Student: A phenylalanine sits on a strand at the binding site of this target, a fasciclin domain-containing protein from Polaromonas sp.

The target sequence is: MLNRRFLIIVTALTALAGCATPSNPVSVADAIAAKPQLSTLSSLLAKSGLADSLKESGPFTVFAPSNEAFAKVPAKIMEGLTSDPAKLKAVLSYHVIAGKLMAADIKNGNSKTVNGASIALAKAGDFVTVEEALVQTPDIRAGNGVVHIVDSVLLPPASR

The starting minibinder, 74 residues long, is: SLEEYMEDYKEYKAKAERLWNKLKKKFKNLRVELKEFLTPESIEFEIVGYDKNGRIKLYVYFFNGKIVDLRIWQ

Computed backbone of the complex, before any changes:
């Protein structure tokens, strides 16, 4: 069941303060929370408990699906994820690598995720893939890592 | 088992096709082909993009659902 109580917490009353503090987000979790196009991911990170882990020292690399990427996930799969925090955490952890990988540091090959399963990374010039997902916006910096916005949700192989 | 192999094939093919469709859209000036190679031990796909002269400008190789090579030539 989706939690609609976020409407009370998310107010635009502070929009006028946008120029007051031009600082980088402390964590990748904060960087994600600050991006409107990543609001679905931010909510799911909180629900799974992974958001707190991503505020720790890191470093972390997060391949962050946009809201449009989540909209392409079949509703039955989304219901399965949102109803099971442990499964949600496993899927979201598949999007996280321990370490800081700027787009320039990405090389063709497999990288181990926090989930434990590997993801395939590939790069040719500015063109970067993570499995079949394309990186849309690379190199969103945070104090404990980097976020890359991707155009598809990454689903790990069946695991238990 | 054969059932697991067929499930993997469906999954890996769908994954390759999603990337293939994205690449056709991104590289409209290339003829972008998807090829499959199946053995009892592996499920492999290649995406190959050719220019007007038949030269390869784009290459992607999948081994059992993982991209192990991606190259783009200018």
């Amino acid at each position: 069941m989706l939690n609609r109580r976020f409407l009370i917490i998310v107010t635009a009353l502070t929009a006028l303060a946008g120029c007051a503090t031009p600082s980088n987000p402390v964590s990748v979790a904060d960087a994600i929370a600050a991006k409107p196009q990543l609001s679905t991911l931010s909510s799911l990170l909180a629900k799974s408990g992974l958001a707190d882990s991503l505020k720790e020292s890191g470093p972390f690399t997060v391949f962050a699906p946009s809201n449009e990427a989540f909209a392409k996930v079949p509703a039955k799969i989304m219901e399965g994820l949102t109803s099971d925090p442990a499964k949600l955490k496993a899927v979201l952890s598949y999007h996280v690598i321990a370490g800081k990988l700027m787009a320039a540091d990405i090389k063709n090959g497999n990288s181990k995720t926090v989930n434990g399963a590997s993801i395939a990374l590939a790069k040719a010039g500015d063109f970067v893939t993570v499995e079949e997902a394309l990186v849309q916006t690379p190199d969103i910096r945070a104090g404990n890592g980097v976020v890359h916005i991707v155009d598809s949700v990454l689903l790990p192989p069946a695991s238990r | 088992s054969l059932e697991e192999y067929m499930e993997d094939y469906k999954e890996y093919k769908a994954k390759a096709e999603r990337l293939w469709n994205k690449l056709k859209k991104k590289f409209k000036n290339l003829r972008v082909e998807l090829k499959e190679f199946l053995t009892p031990e592996s499920i492999e796909f290649e995406i190959v993009g050719y220019d007007k002269n038949g030269r390869i400008k784009l290459y992607v190789y999948f081994f059992n659902g993982k991209i192990v090579d991606l190259r783009i030539w200018q």

How do they meet?

Tutor: Every structure and outcome here is a computed best guess, with nothing measured. That phenylalanine, target Phe127, lies against Leu23 and Lys26 of the binder's first helix and Leu70 and Ile72 of its fourth strand. The binder also forms salt bridges: Lys15 and Lys66 with target Glu131, Arg18 with target Glu132, and Lys22 with target Asp151. Each variant makes substitutions in the running best binder, initially this one.

Student: Is the variant with leucine 19 to isoleucine and lysine 26 to aspartate a weaker or stronger partner?

Tutor: Much weaker, the prediction suggests. In the starting helix, Leu19 grazes target Glu132 and Leu134, while Lys26 rests on target Phe127. The variant cannot be placed reliably. Aspartate lacks lysine's long hydrocarbon stem, and isoleucine suits helices less than leucine, so either could contribute.

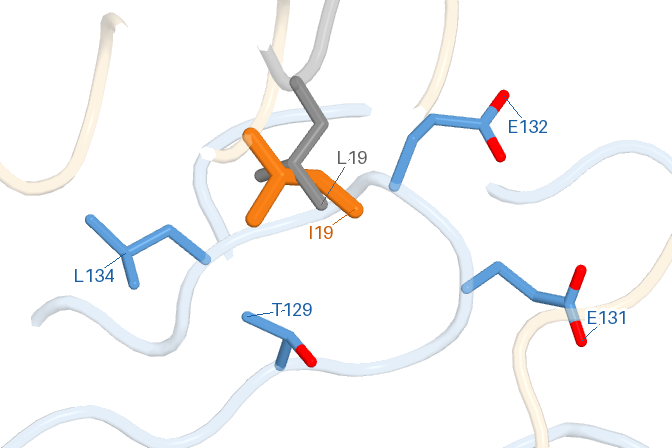
Leucine 19 to isoleucine, with the old side chain gray, the new one orange, and target Thr129, Glu131, Glu132 and Leu134 blue. Here and below, any dashes link polar atoms that lie close in one sampled model; the description keeps to bonds found in a majority of the models.

Student: Might arginine 18 to lysine with leucine 70 to glutamine be expected to bind more poorly?

Tutor: Yes, far poorer binding is expected. Binder Arg18 pairs with target Glu132, and Leu70 nestles against target Ala122, Lys123 and Phe127, but the variant has no dependable pose. Lysine keeps the charge with less reach, while glutamine probably suits that greasy patch badly.

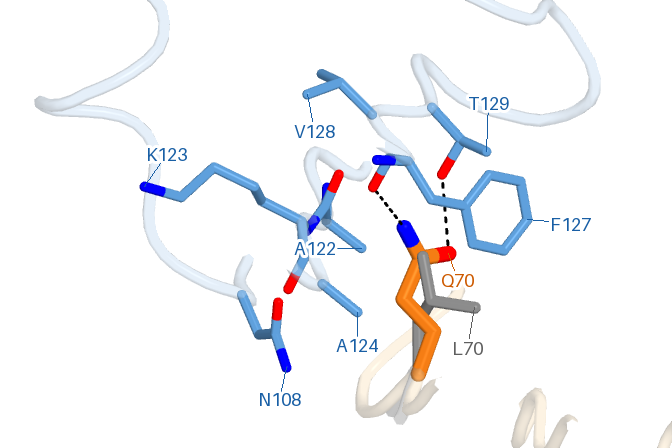
Leucine 70 to glutamine, among target residues including Ala122, Lys123, Ala124 and Phe127.

Student: Characterise the binding outcome of glutamate 4 to asparagine with lysine 26 to arginine.

Tutor: Greatly improved predicted binding, making this the running best. Early in the binder's helix, Glu4 has no lasting contact, whereas Asn4 lies against target Arg160, which also pairs with binder Asp8 and Glu11 in this variant. Arg26 keeps the contact with target Phe127, and its flat guanidinium may suit the ring better. Both substitutions carry forward, and neither can claim the credit alone.

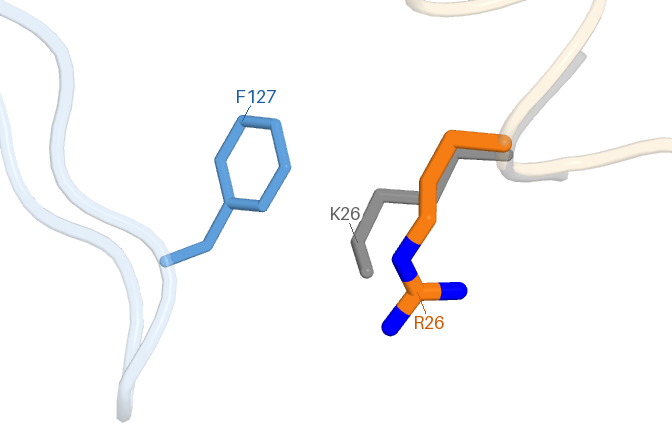
Lysine 26 to arginine, beside target Phe127.

Student: Does tyrosine 12 to tryptophan with glutamate 17 to lysine make a weaker or stronger partner?

Tutor: Far weaker, as modelled. Neither helix position holds a target contact before or after, yet binder Glu11 loses its salt bridge to target Arg160. The effect is presumably indirect.

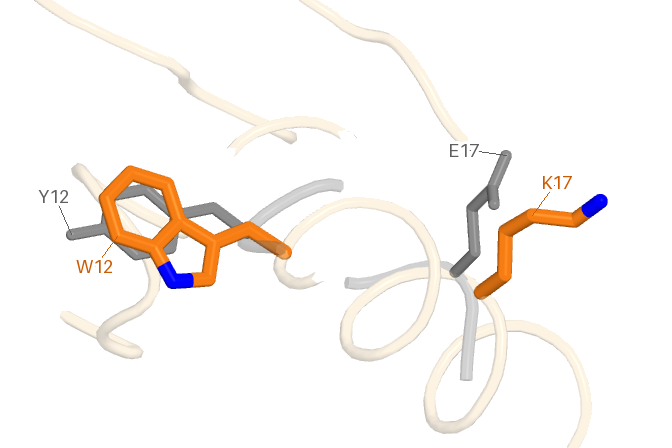
Tyrosine 12 to tryptophan and glutamate 17 to lysine, with no target residue close enough to draw.

Student: Might tyrosine 12 to tryptophan with asparagine 29 to aspartate bind more poorly?

Tutor: Yes, a large loss is expected. The helix and loop positions both remain off the interface. Binder Glu11 again loses target Arg160, and although binder Lys22 no longer sits near the like charge of target Lys72, any relief seems insufficient.

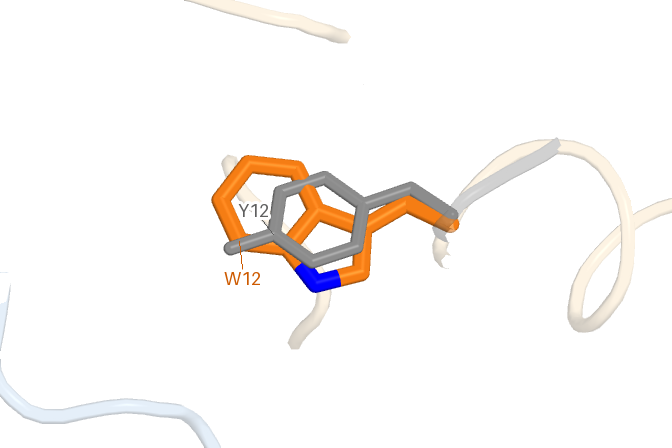
Tyrosine 12 to tryptophan, with the old binder laid onto the new pose and no target residue nearby.

Student: Characterise the outcome of lysine 28 to serine with asparagine 29 to aspartate.

Tutor: Severely impaired binding is predicted. Neither original loop residue steadily touches the target, yet the variant finds no convincing placement. The contacts don't explain this.

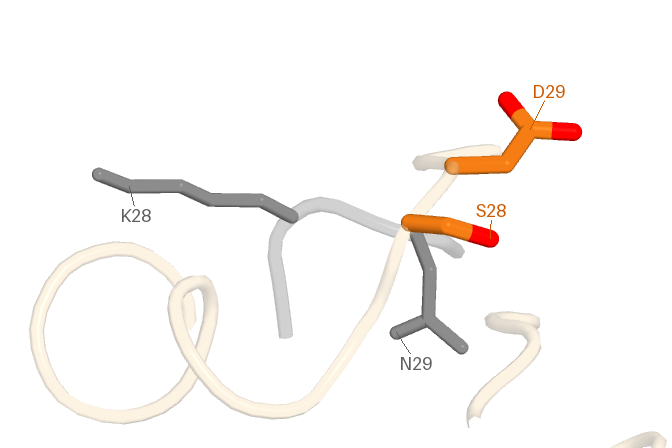
Lysine 28 to serine and asparagine 29 to aspartate, with no target residue in range.

Student: Is the variant with only asparagine 29 to aspartate weaker or stronger?

Tutor: Much weaker in the prediction, so this substitution suffices by itself. There is no steady contact to lose, but the pose becomes uncertain. Perhaps the added negative charge disturbs the binder's loop.

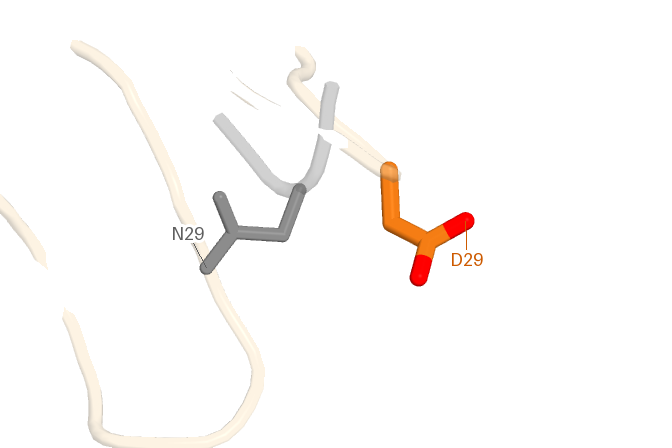
Asparagine 29 to aspartate, with the variant laid onto the earlier pose and no target residue nearby.

Student: Might tyrosine 12 to tryptophan with lysine 28 to serine bind more poorly?

Tutor: Yes, it is expected to bind far more poorly. Neither position engages the target in the running best, and the variant has no trustworthy pose, so the cause is unclear.

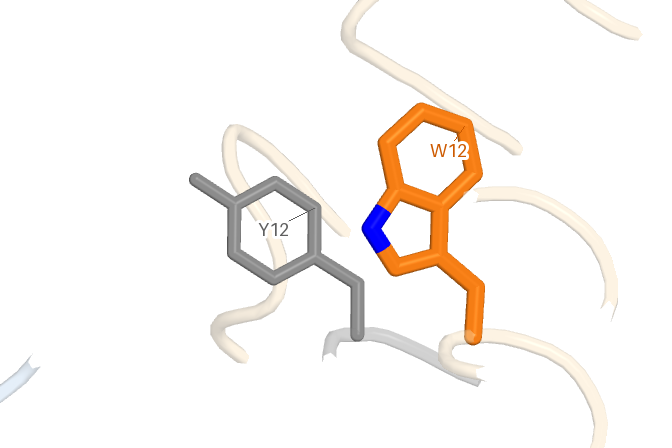
Tyrosine 12 to tryptophan, with no target residue close enough to draw.

Student: Characterise the outcome of asparagine 4 to phenylalanine with lysine 66 to serine.

Tutor: Strongly impaired binding, as computed. Phe4 gives up the contact with target Arg160. On the binder's fourth strand, Lys66 pairs with target Glu131, lies against Ala120 and hydrogen-bonds to the Ser118 backbone. Short, neutral serine only brushes target Asn110 and Ala120. Either loss could matter.

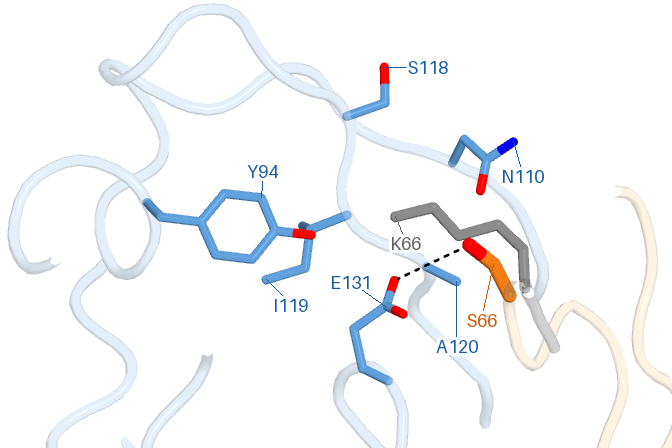
Lysine 66 to serine, near target residues including Asn110, Ser118, Ala120 and Glu131.

Student: Is the variant with glutamate 7 to proline and phenylalanine 27 to histidine weaker or stronger?

Tutor: Far weaker, by prediction. Binder Glu7 skims target Arg160, and Phe27, in a binder loop, leans on target Phe127; the variant has no settled placement. Proline may disrupt the helix, and histidine offers a smaller, more polar ring.

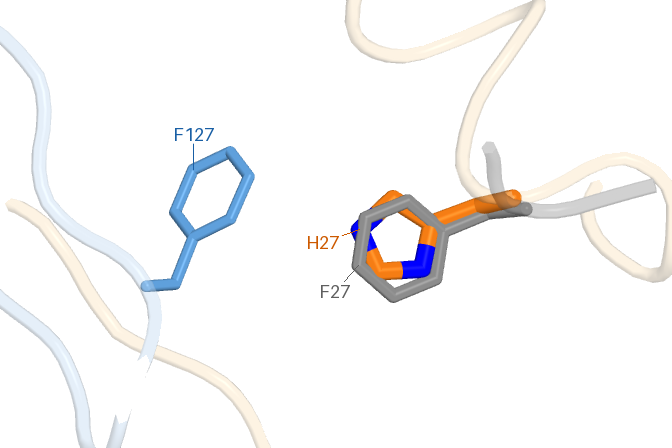
Phenylalanine 27 to histidine, beside target Phe127.

Student: Might aspartate 69 to tyrosine with isoleucine 72 to leucine bind more poorly?

Tutor: Yes, much poorer binding is expected. On the binder's fourth strand, Tyr69 loses aspartate's faint contact with target Asn108, while Leu72 meets target Ala124 and Phe127 as isoleucine does. Farther off, binder Glu11 loses target Arg160 and binder Lys22 parts from target Lys72, suggesting a shifted fit.

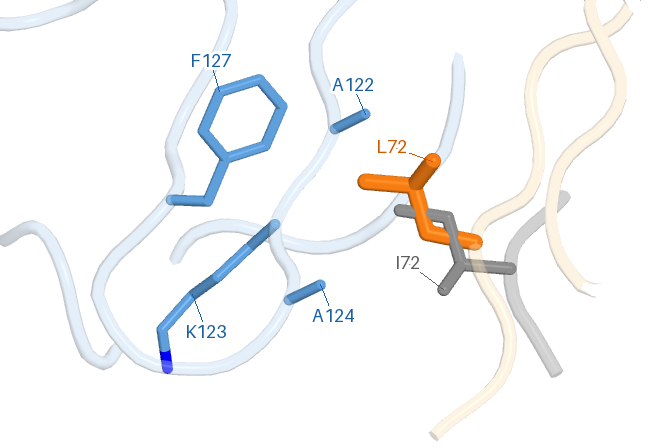
Isoleucine 72 to leucine near target Ala122, Lys123, Ala124 and Phe127, with the old binder laid onto the new pose.

Student: Characterise the outcome of isoleucine 67 to leucine with leucine 70 to glutamate.

Tutor: Severely impaired predicted binding. Binder Ile67 lightly touches target Ala120, Ala122, Thr129 and Glu131, while Leu70 covers target Ala122, Lys123, Ala124 and Phe127. No reliable pose emerges afterwards. As with glutamine, polarity at position 70 is a plausible culprit, though neither variant isolates it.

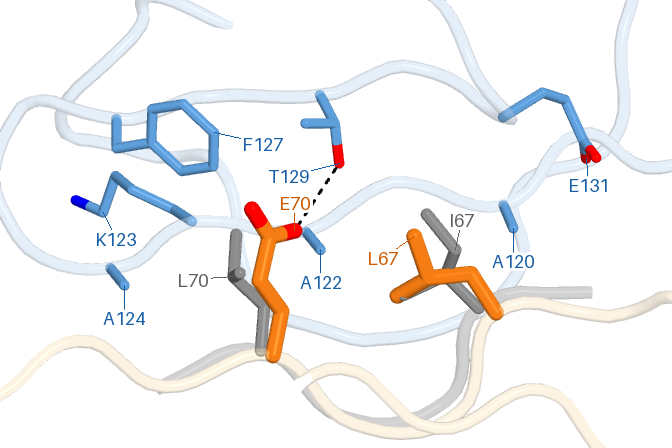
Leucine 70 to glutamate and isoleucine 67 to leucine, near target residues including Ala120, Ala122, Phe127 and Thr129.

Student: Is the aspartate 8 to leucine variant a weaker or stronger partner?

Tutor: Weaker, it appears from the prediction, though less drastically. Asp8 on the binder's helix forms a salt bridge with target Arg160, which leucine merely grazes. Losing that charge pairing probably accounts for the decline.

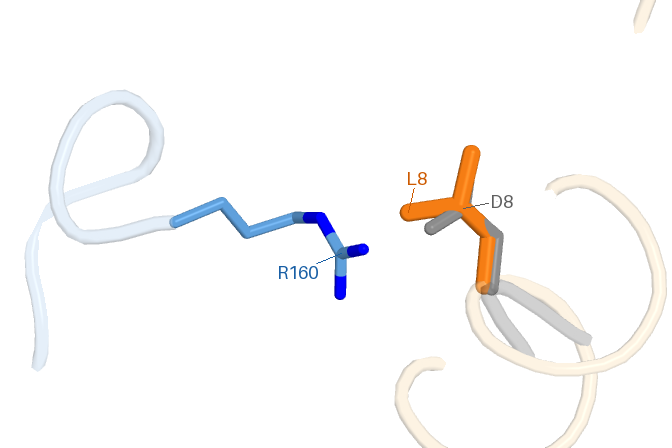
Aspartate 8 to leucine beside target Arg160, with the old binder laid onto the new pose.

Student: Might phenylalanine 27 to tyrosine with arginine 71 to serine bind more poorly?

Tutor: Yes, a steep decline is expected. Binder Phe27 rests on target Phe127 and Arg71 just reaches target Ala124, but the variant's placement is uncertain. Tyrosine's hydroxyl may fit the hydrophobic cluster badly, or serine may weaken the binder's strand.

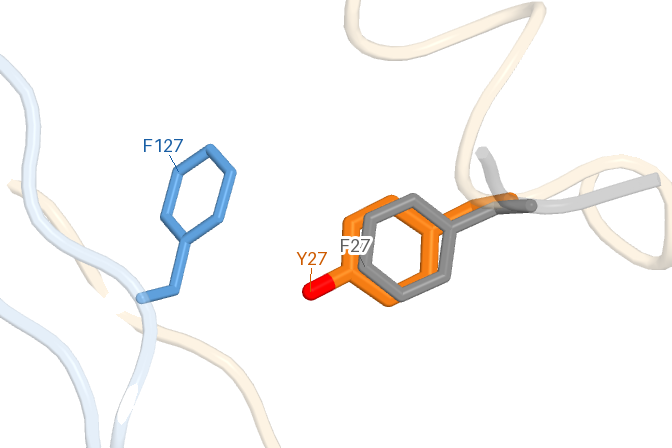
Phenylalanine 27 to tyrosine, beside target Phe127.

Student: Characterise the outcome of aspartate 8 to lysine with arginine 71 to histidine.

Tutor: Greatly impaired binding is predicted. Binder positions 8 and 11 both lose their salt bridges to target Arg160, plausibly because lysine repels it. Lys8 only brushes target Ala158, and His71 trades a glancing contact with target Ala124 for one with Asn108. Binder Lys15 settles against target Glu131 and binder Lys22 leaves target Lys72, apparently without compensating.

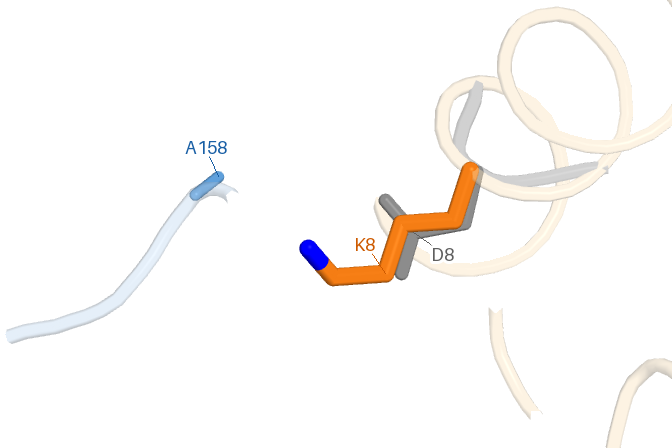
Aspartate 8 to lysine near target Ala158, with the old binder laid onto the new pose.

Student: Does tyrosine 12 to tryptophan alone give a weaker or stronger partner?

Tutor: Much weaker, as computed. Neither ring makes a lasting target contact, so the interface offers no explanation. The bulkier indole might disturb the binder's own packing, which would fit every variant carrying it.

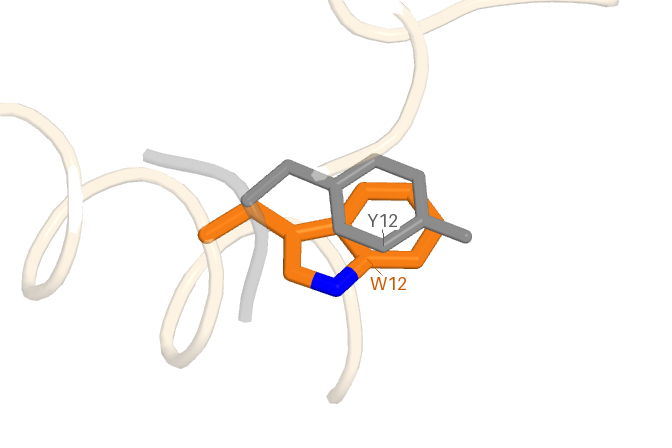
Tyrosine 12 to tryptophan, with no target residue in range.

Student: Might the asparagine 4 to leucine variant bind more poorly?

Tutor: Yes, far poorer binding is expected. Leu4 loses the contact with target Arg160, and binder Asp8 and Glu11 lose their salt bridges to it. Phenylalanine also drops the contact, suggesting that a small polar residue here helps hold the arginine in place.

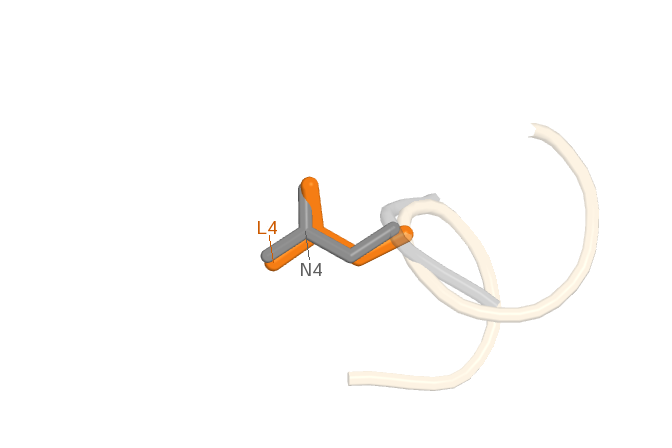
Asparagine 4 to leucine, with the old binder laid onto the new pose and no target residue nearby.

Student: Characterise the outcome of isoleucine 67 to valine.

Tutor: Improved predicted binding, and this becomes the running best. Valine keeps the same light contacts with target Ala120, Ala122, Thr129 and Glu131, while binder Glu7 now lies against target Arg160. The local contacts don't explain the gain, but trimming a carbon while keeping strand-friendly branching may let the binder settle better.

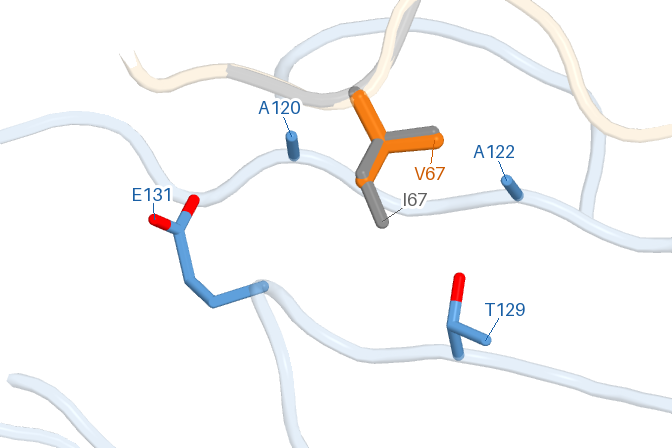
Isoleucine 67 to valine, near target Ala120, Ala122, Thr129 and Glu131.

Student: Which design is best overall?

Tutor: The one combining glutamate 4 to asparagine, lysine 26 to arginine and isoleucine 67 to valine. It is predicted to bind far better than the start, with a confidently modelled interface.

Its sequence is: SLENYMEDYKEYKAKAERLWNKLKKRFKNLRVELKEFLTPESIEFEIVGYDKNGRIKLYVYFFNGKVVDLRIWQ

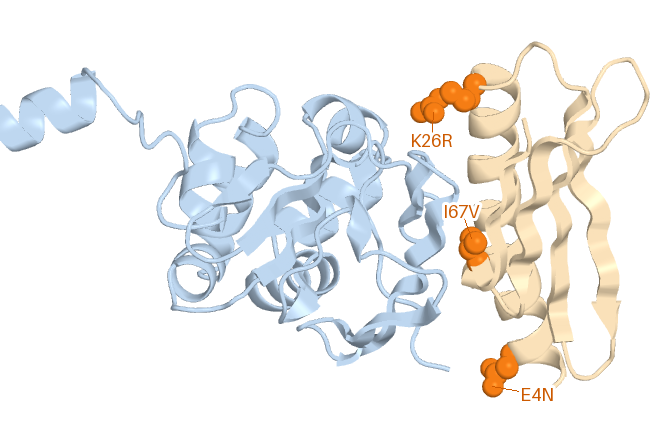
The final complex, with the target pale blue, the binder pale orange and the side chains that differ from the start as orange spheres.

Student: What does this target want from a binder?

Tutor: The predictions favor hydrophobic cover for target Phe127 and its neighbours, supplied by binder Leu23, Phe27, Leu70 and Ile72 alongside the long Arg26. They favor positive side chains at binder positions 15, 18, 22 and 66, facing target Glu131, Glu132 and Asp151. Around target Arg160, they favor a polar, acidic helix face of Asn4, Glu7, Asp8 and Glu11. On the binder's strand, compact valine suits position 67, and Asp69 hydrogen-bonds to target Asn108.

Single substitutions argue against leucine at binder position 4 or 8, tryptophan at 12 and aspartate at 29, even though those last two positions lie off the interface. Less certainly, because the substitutions come in pairs, the predictions also favor keeping the long positive side chain at 66, proline out of the helix, and acids or added polarity away from target Phe127.